The starting design is a 112-residue nanobody modelled against a putative beta-lactamase-inhibitor-like PepSY-like domain-containing protein from the Chryseobacterium group.

Target sequence: MKPIIYLCIFCLSIFTQAQEKEIPVDKVPQGISNYIKKHFPDSKIVKLTEENTKFGTEYNVSLDNKIELDFDHKNQLEDIESKSMQELPNSVVPKNVWDYAKANYLTQQIIGWEKENKKQRLDLSNGWVLEFNEKGIFLGIKK

Starting nanobody: EVQLVESGGGLVQAGGSLRLSCVASGINLADSGNAWYRQPPGNERDWVATIVDDETYYADSVKGRFTVSRDNAKNTLYLQMNSLEPEDTATYYCWDQGAFIWGQGTLVTVSS

Predicted structure:
Amino acid sequence: MKPIIYLCIFCLSIFTQAQEKEIPVDKVPQGISNYIKKHFPDSKIVKLTEENTKFGTEYNVSLDNKIELDFDHKNQLEDIESKSMQELPNSVVPKNVWDYAKANYLTQQIIGWEKENKKQRLDLSNGWVLEFNEKGIFLGIKK
Amino acid sequence: EVQLVESGGGLVQAGGSLRLSCVASGINLADSGNAWYRQPPGNERDWVATIVDDETYYADSVKGRFTVSRDNAKNTLYLQMNSLEPEDTATYYCWDQGAFIWGQGTLVTVSS
């Protein structure tokens, strides 16, 4: 009897897990589609995943140029990563954050940006992570 | 003219202490983030410490030995360096993010 009860609990956990579900790319919210057209006009969405959270639906978008984007429940960009290690367009990173990195780490490509817990992080091609506050003031480096 | 001027560098024995100053003119340091960097001989410039909104951040290599502070009345950024080691030998630069400028640097040499 215990194995059956455990199996049912495990099944419920799977079904109640915050589910990342792949959906047809034509279901992308218009605001996210417009963002992609603006910043990546020569790229296509090749994968769209939704996740239902207690605050609303969040989306992960994969582009054919190996860019991965995460949008929050308000369809605002929260995370972007270049899986190809090719540099991001400067238009997807806050200007003062971009400018800091280019002034101080000129030889590095900017391959990732994220916003989390009132901080911003910028990923450089050498594996370093620059940290900024919510206003884009530089805080420090994790190497 | 906007200017940052570092001073207080010099020769010091290992285990010793030194205090660097960075005097700003033409800007108010408190309006933005301020940082110290250092450039060891033959190496790239490396981050040391940051102060912003009275919060301080340190590179792991200097944590517990160095203290960054700012005197707003004097418009001056400080770096107190204690327990100095030969690997702390570098030219030290201050940085102001709002004005997007560096100072000229001050040389610190730590002898064993």
């Amino acid at each position: 009897m215990k194995p059956i009860i455990y199996l049912c609990i495990f099944c419920l956990s799977i079904f109640t897990q915050a589910q990342e579900k792949e959906i047809p790319v034509d279901k992308v919210p218009q605001g996210i589609s417009n963002y992609i057209k603006k910043h990546f006009p020569d790229s296509k969405i090749v994968k769209l995943t939704e996740e239902n959270t207690k605050f609303g639906t969040e989306y992960n978008v994969s582009l054919d140029n190996k860019i991965e984007l995460d949008f929050d429940h308000k369809n605002q960009l929260e995370d972007i990563e270049s899986k190809s290690m090719q540099e991001l367009p400067n238009s997807v990173v806050p200007k003062n954050v971009w400018d800091y990195a280019k002034a101080n780490y000129l030889t590095q490509q900017i391959i990732g940006w994220e916003k989390e817990n009132k901080k911003q992080r910028l990923d450089l091609s050498n594996g370093w992570v620059l940290e900024f506050n919510e206003k884009g003031i530089f805080l420090g480096i994790k190497k | 003219e906007v200017q940052l001027v570092e001073s207080g560098g010099g020769l010091v024995q290992a285990g010793g202490s030194l205090r660097l100053s960075c005097v700003a003119s033409g800007i108010n340091l408190a309006d933005s983030g301020n940082a110290w960097y250092r450039q060891p001989p033959g190496n790239e410039r490396d981050w040391v410490a940051t102060i912003v909104d009275d919060e301080t951040y340190y590179a792991d290599s200097v944590k517990g030995r160095f203290t960054v502070s700012r005197d707003n009345a004097k418009n001056t950024l400080y770096l107190q360096m204690n327990s100095l080691e030969p690997e702390d030998t570098a030219t030290y630069y201050c940085w102001d993010q709002g004005a997007f400028i560096w100072g000229q640097g001050t040389l610190v040499t730590v002898s064993s």

Every structure and every change in binding here is computed, with nothing measured at the bench. Residues are numbered sequentially along each chain rather than by an antibody scheme.

The nanobody sits across two neighbouring surfaces. One is a stretch of loop and strand near the target's C-terminus. There the binder's Gln97 hydrogen-bonds to the backbone of Gly136 and Phe138, and its Thr50 to the backbone of Leu139. Binder Val52 rests on target Ile137, binder Tyr57 on Leu139, and binder Trp47 on Phe138, Gly140 and Ile141, while binder Asp46 forms a salt bridge with Lys143.

The other surface is helical. Target Tyr100 hydrogen-bonds with binder Tyr37 and lies against binder Trp95, and target Asp99 and Ala103 meet the binder's Phe100. This design is the first baseline, and each step makes one substitution in the best design so far.

Problem: What does F100W, a larger aromatic ring in the binder's CDR3, do to binding?

Solution: Predicted binding is essentially unchanged. Tryptophan keeps phenylalanine's contacts with target Asp99 and Ala103 and also reaches target Tyr100. The extra contact brings no evident benefit, so the baseline keeps Phe100.

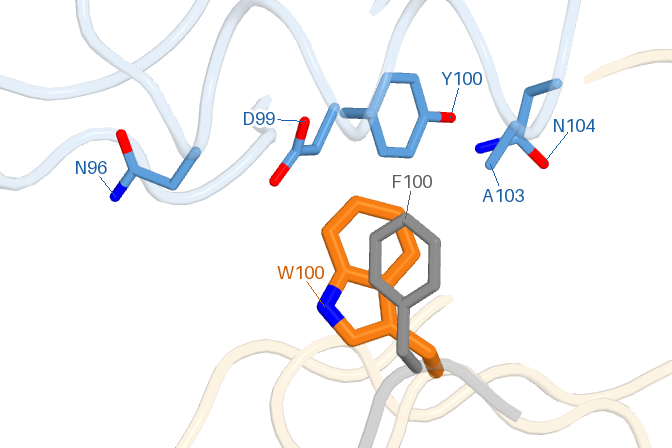
F100W, with the old side chain in gray, the new one in orange, and target Asn96, Asp99, Tyr100, Ala103 and Asn104 in blue. Each close-up shows one of several predicted models, with close polar atoms joined by dashes; the text follows the consensus of the predictions, so the two can differ.

Problem: How does a positive charge fare at the same position, with F100K?

Solution: It gives a predicted loss. Lysine might seem a natural partner for target Asp99, but the complex is no longer placed with confidence, so no salt bridge can be claimed. Giving up phenylalanine's nonpolar surface against the helix is a plausible cost.

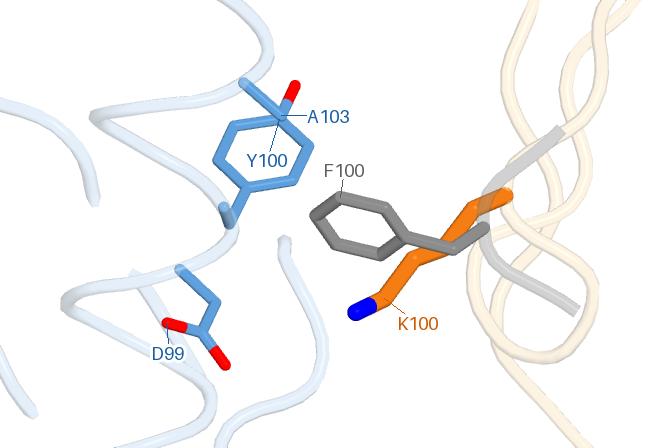
F100K beside target Asp99, Tyr100 and Ala103.

Problem: What if F100L trades the ring for a smaller, branched hydrocarbon?

Solution: The prediction stays about level. Leucine only grazes target Asp99 and gives up the contact with Ala103, which suggests that the ring is dispensable. With nothing gained, the baseline stands.

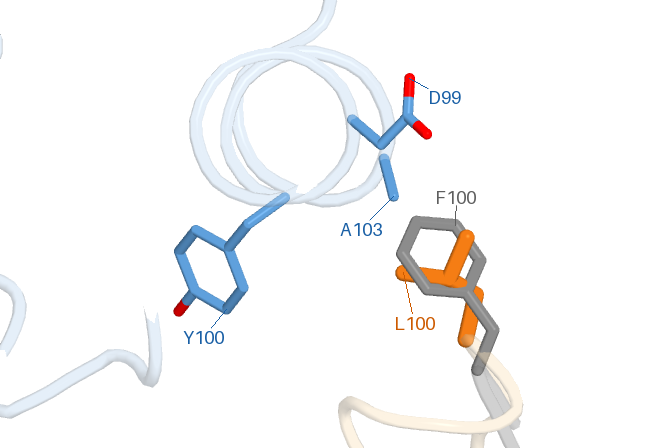
F100L with target Asp99, Tyr100 and Ala103.

Problem: How does leucine do in place of a CDR2 tyrosine, with Y57L?

Solution: Here the result is a predicted loss. Binder Tyr57 lies against Leu139 on the target strand, whereas the variant has no dependable docked position. A short, branched side chain may cover that leucine less well than a broad ring does.

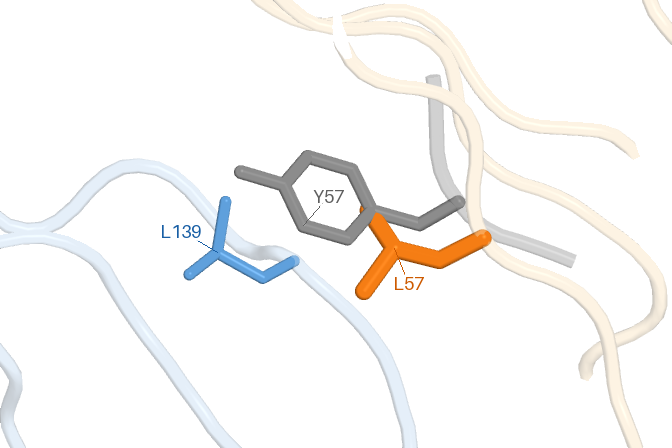
Y57L next to target Leu139.

Problem: What follows when Q97H exchanges one polar side chain for another in CDR3?

Solution: A loss is predicted. Binder Gln97 hydrogen-bonds to the backbone of target Gly136 and Phe138 and leans on Ile137, and with histidine the arrangement becomes uncertain. Histidine can form hydrogen bonds too, but its rigid ring probably cannot present them where glutamine's flexible amide does.

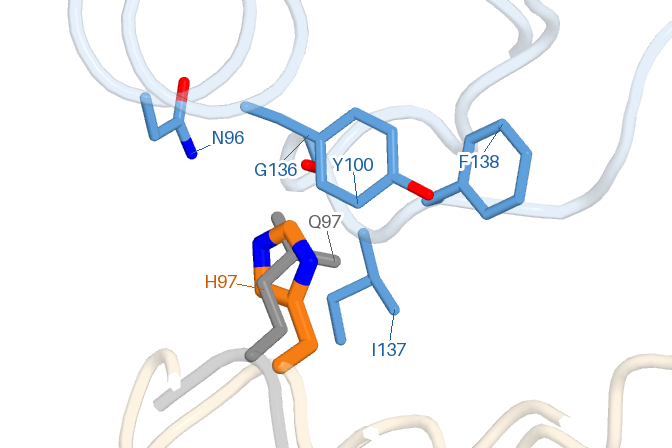
Q97H among target Asn96, Tyr100, Gly136, Ile137 and Phe138.

Problem: Back in CDR2, what comes of the long, flexible side chain of Y57M?

Solution: This step also brings a predicted loss. The model cannot settle how the variant sits, so it is unclear whether methionine reaches target Leu139. Taken with leucine, the result suggests that tyrosine's flat shape or its hydroxyl matters beyond simple hydrophobicity.

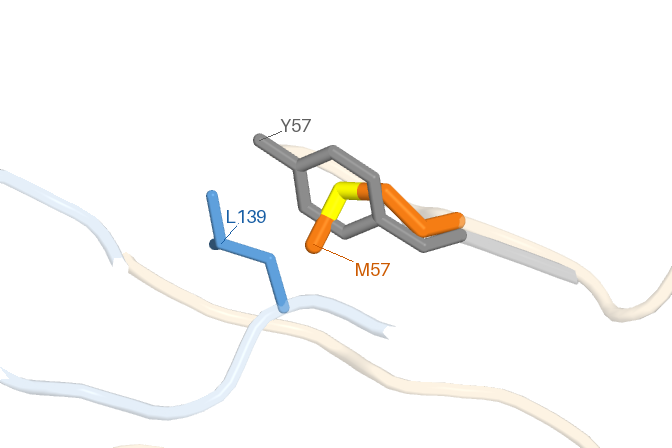
Y57M alongside target Leu139.

Problem: What happens when G33V gives a CDR1 glycine a side chain?

Solution: Predicted binding falls. Binder Gly33 just brushes target Ile137, and the valine variant yields no reliable contacts. A light contact need not mean spare room: valine may crowd the target loop or resist a backbone conformation that glycine adopts easily.

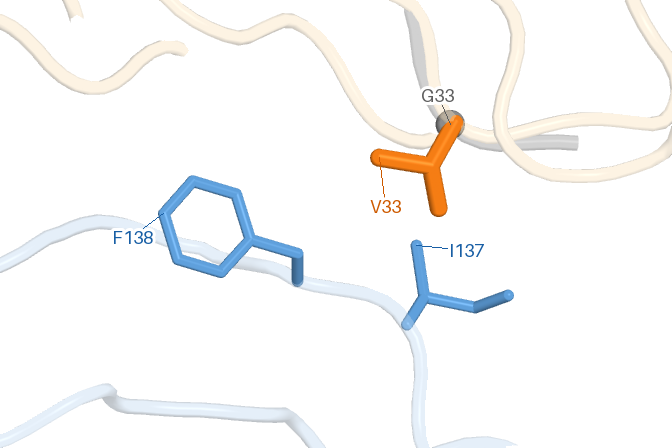
G33V laid onto the baseline's pose, with target Ile137 and Phe138.

Problem: Where does F100R, placing arginine in CDR3, leave the design?

Solution: It leaves a predicted loss. Phenylalanine's contacts with target Asp99 and Ala103 give way to an uncertain placement. Arginine and lysine agree, suggesting that a nearby aspartate is not reason enough for a positive charge, which is costly to pull partly out of water.

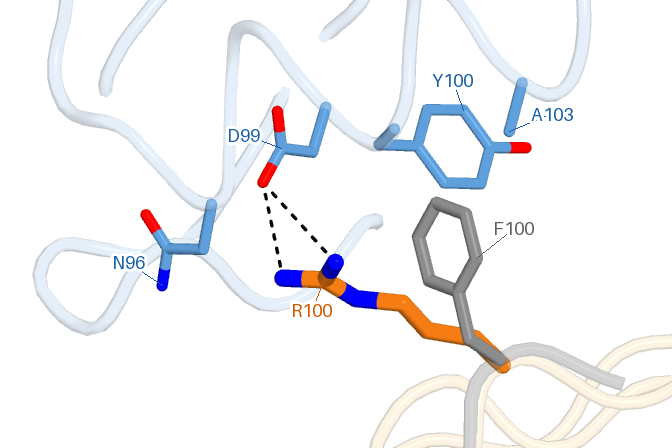
F100R near target Asn96, Asp99, Tyr100 and Ala103.

Problem: And what of an unbranched, uncharged side chain there, with F100M?

Solution: This is a predicted gain, and Met100 enters the baseline. Methionine rests against target Asp99 but no longer against Ala103, so the contacts alone do not explain the improvement. Its flexibility may let it fit the helix more comfortably than a ring or a branched chain.

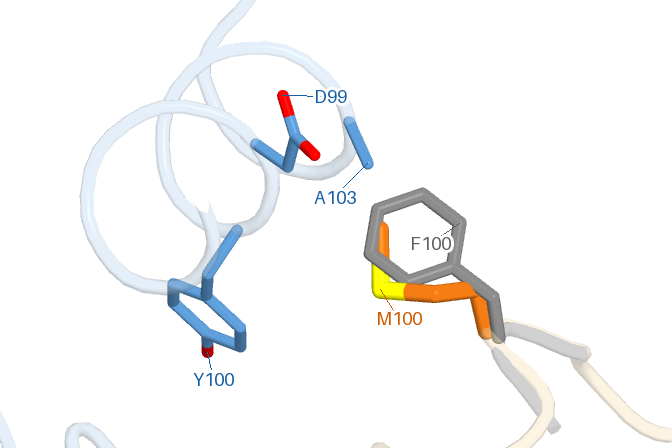
F100M with target Asp99, Tyr100 and Ala103.

Problem: With Met100 carried forward, what does G33Y do in CDR1?

Solution: The predicted loss is large. Glycine's faint contact with target Ile137 is replaced by no trustworthy arrangement at all. Tyrosine offers plenty of surface for packing, but this position apparently cannot accommodate it.

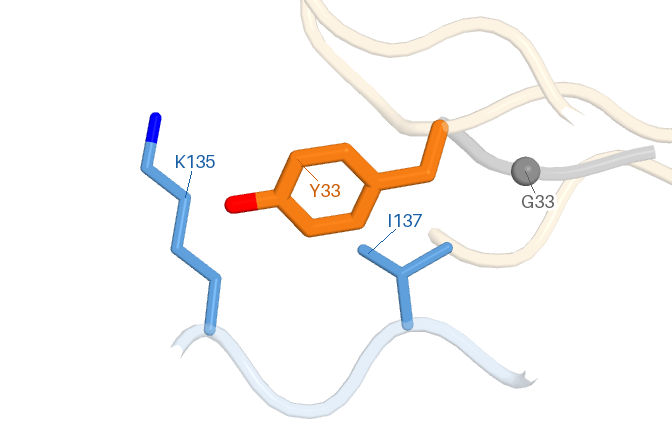
G33Y beside target Lys135 and Ile137.

Problem: How does M100Y, an aromatic ring bearing a hydroxyl, compare with the baseline's methionine?

Solution: It produces a steep predicted loss. Binder Met100 lies on target Asp99, while the tyrosine variant cannot be placed reliably. Size alone is an unlikely cause, since tryptophan matches phenylalanine. The hydroxyl may be unwelcome at a position that also fares poorly with charges.

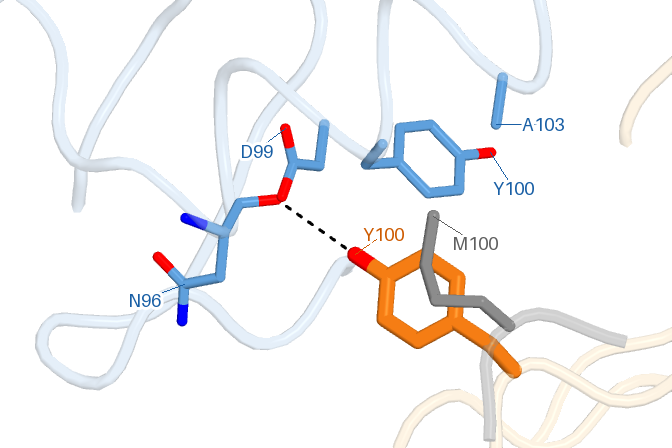
M100Y near target Asn96, Asp99, Tyr100 and Ala103.

Problem: What is the effect of S32I, which makes a small polar CDR1 residue larger and hydrophobic?

Solution: The effect is a predicted loss. Binder Ser32 only skims target Ile137. Two isoleucines could in principle pack together, but the variant's position is too uncertain to support that idea. The branched side chain may instead disturb the shape of CDR1.

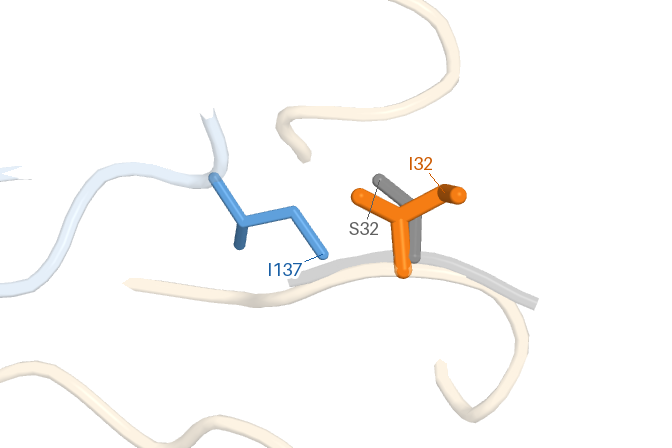
S32I next to target Ile137.

Problem: How does the design respond to Q97Y in CDR3?

Solution: Predicted binding drops sharply. In this baseline, binder Gln97 touches target Tyr100 and Ile137 while hydrogen-bonding to the backbone of Gly136 and Phe138, linking the helix and the loop. Tyrosine, like histidine, leaves the docking unresolved, probably because a ring cannot reproduce the amide's geometry.

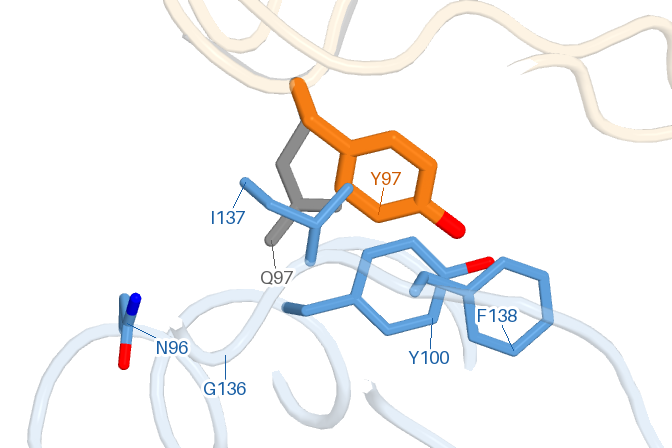
Q97Y laid onto the baseline's pose, with target Asn96, Tyr100, Gly136, Ile137 and Phe138.

Problem: What about a small, polar side chain in CDR1, with G33S?

Solution: A large predicted loss follows. Where glycine lightly meets target Ile137, serine leaves no well-defined complex. That so small an addition costs so much points to very tight space or a need for glycine's backbone freedom, and the contacts cannot distinguish the two.

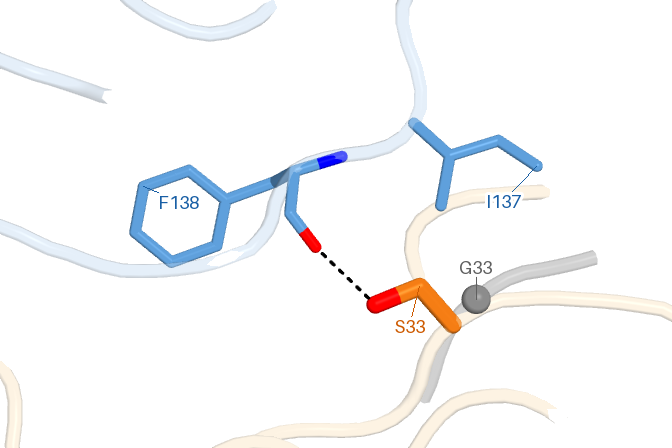
G33S with target Ile137 and Phe138.

Problem: What does G33L, hydrophobic but branching farther from the backbone than valine, bring?

Solution: It brings a heavy predicted loss. No credible packing replaces glycine's slight touch on target Ile137. Valine, tyrosine, serine and leucine differ widely in size and polarity, so the likely difficulty is having a side chain here at all.

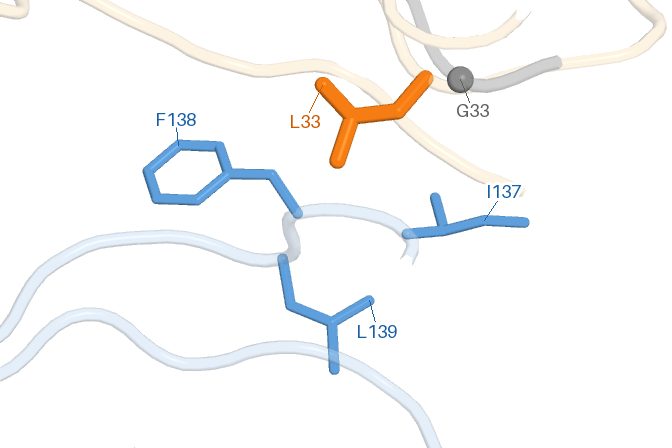
G33L near target Ile137, Phe138 and Leu139.

Problem: What happens when T50E introduces a negative charge into CDR2?

Solution: The model predicts a large loss. Binder Thr50 both lies against target Leu139 and hydrogen-bonds to its backbone, and the glutamate variant finds no convincing position. Glutamate is longer and lacks threonine's hydroxyl donor, so it probably forfeits that bond while pressing a charge against a largely nonpolar stretch.

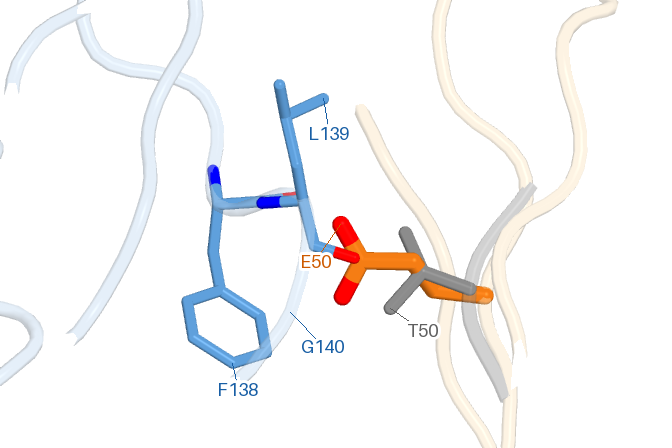
T50E laid onto the baseline's pose, with target Phe138, Leu139 and Gly140.

Problem: How does W95H, a smaller and more polar ring in CDR3, fare?

Solution: It gives a large predicted gain, and His95 joins Met100 in the baseline. Histidine lies against target Tyr100, as tryptophan does, while binder Met100 shifts from target Asp99 to that same tyrosine. The smaller ring may let CDR3 settle more closely around it, though the contacts do not establish the cause. Because His95 is tried only alongside Met100, its effect without the methionine is unknown.

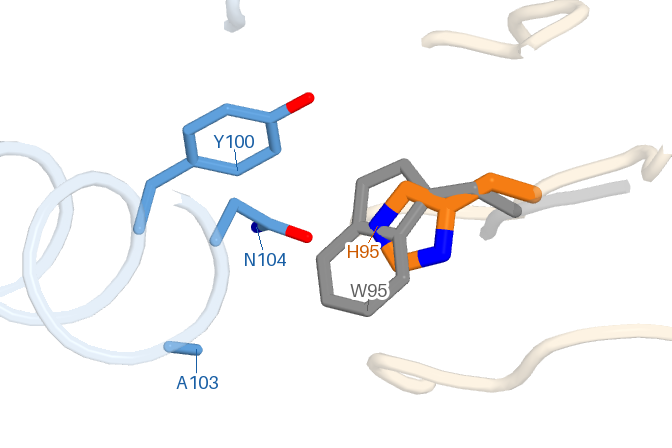
W95H beside target Tyr100, Ala103 and Asn104.

The best design overall carries F100M and W95H. It shows a large predicted gain over the start, and its interface is modelled with confidence.

Final nanobody: EVQLVESGGGLVQAGGSLRLSCVASGINLADSGNAWYRQPPGNERDWVATIVDDETYYADSVKGRFTVSRDNAKNTLYLQMNSLEPEDTATYYCHDQGAMIWGQGTLVTVSS

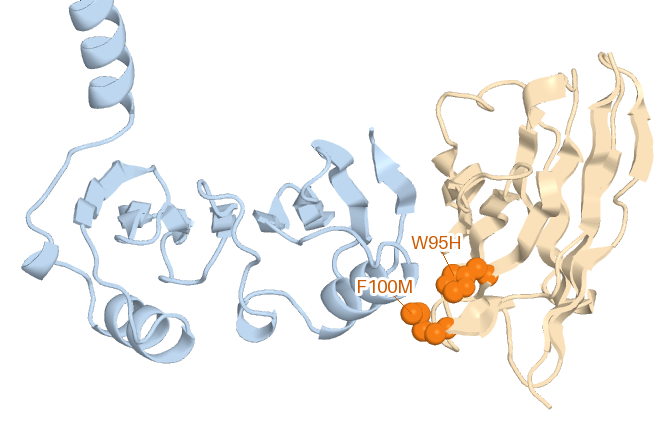
The whole final complex, with the target in pale blue, the binder in pale orange, and the substituted His95 and Met100 side chains as orange spheres.

The predictions favor a binder that holds both the target's Gly136 to Lys143 stretch and its helical Tyr100. Along the stretch, they favor neutral polar side chains that bond to the target's backbone, namely binder Gln97 and Thr50, with the ring of binder Tyr57 covering target Leu139. The binder's Tyr37, Asp46, Trp47 and Val52 make the same contacts in the first and final models, but no step tests their importance.

Around target Tyr100, the preferred binder combination is a compact histidine at position 95 and a flexible, nonpolar methionine at position 100. Phenylalanine, tryptophan and leucine perform alike at the latter position, whereas lysine, arginine and tyrosine are disfavored.

The predictions also argue for keeping the binder's Ser32 and Gly33, and against rings at its position 97, glutamate at 50, and leucine or methionine at 57. No substitution that enlarges a side chain yields a predicted gain, so this surface appears to reward a close fit more than added bulk.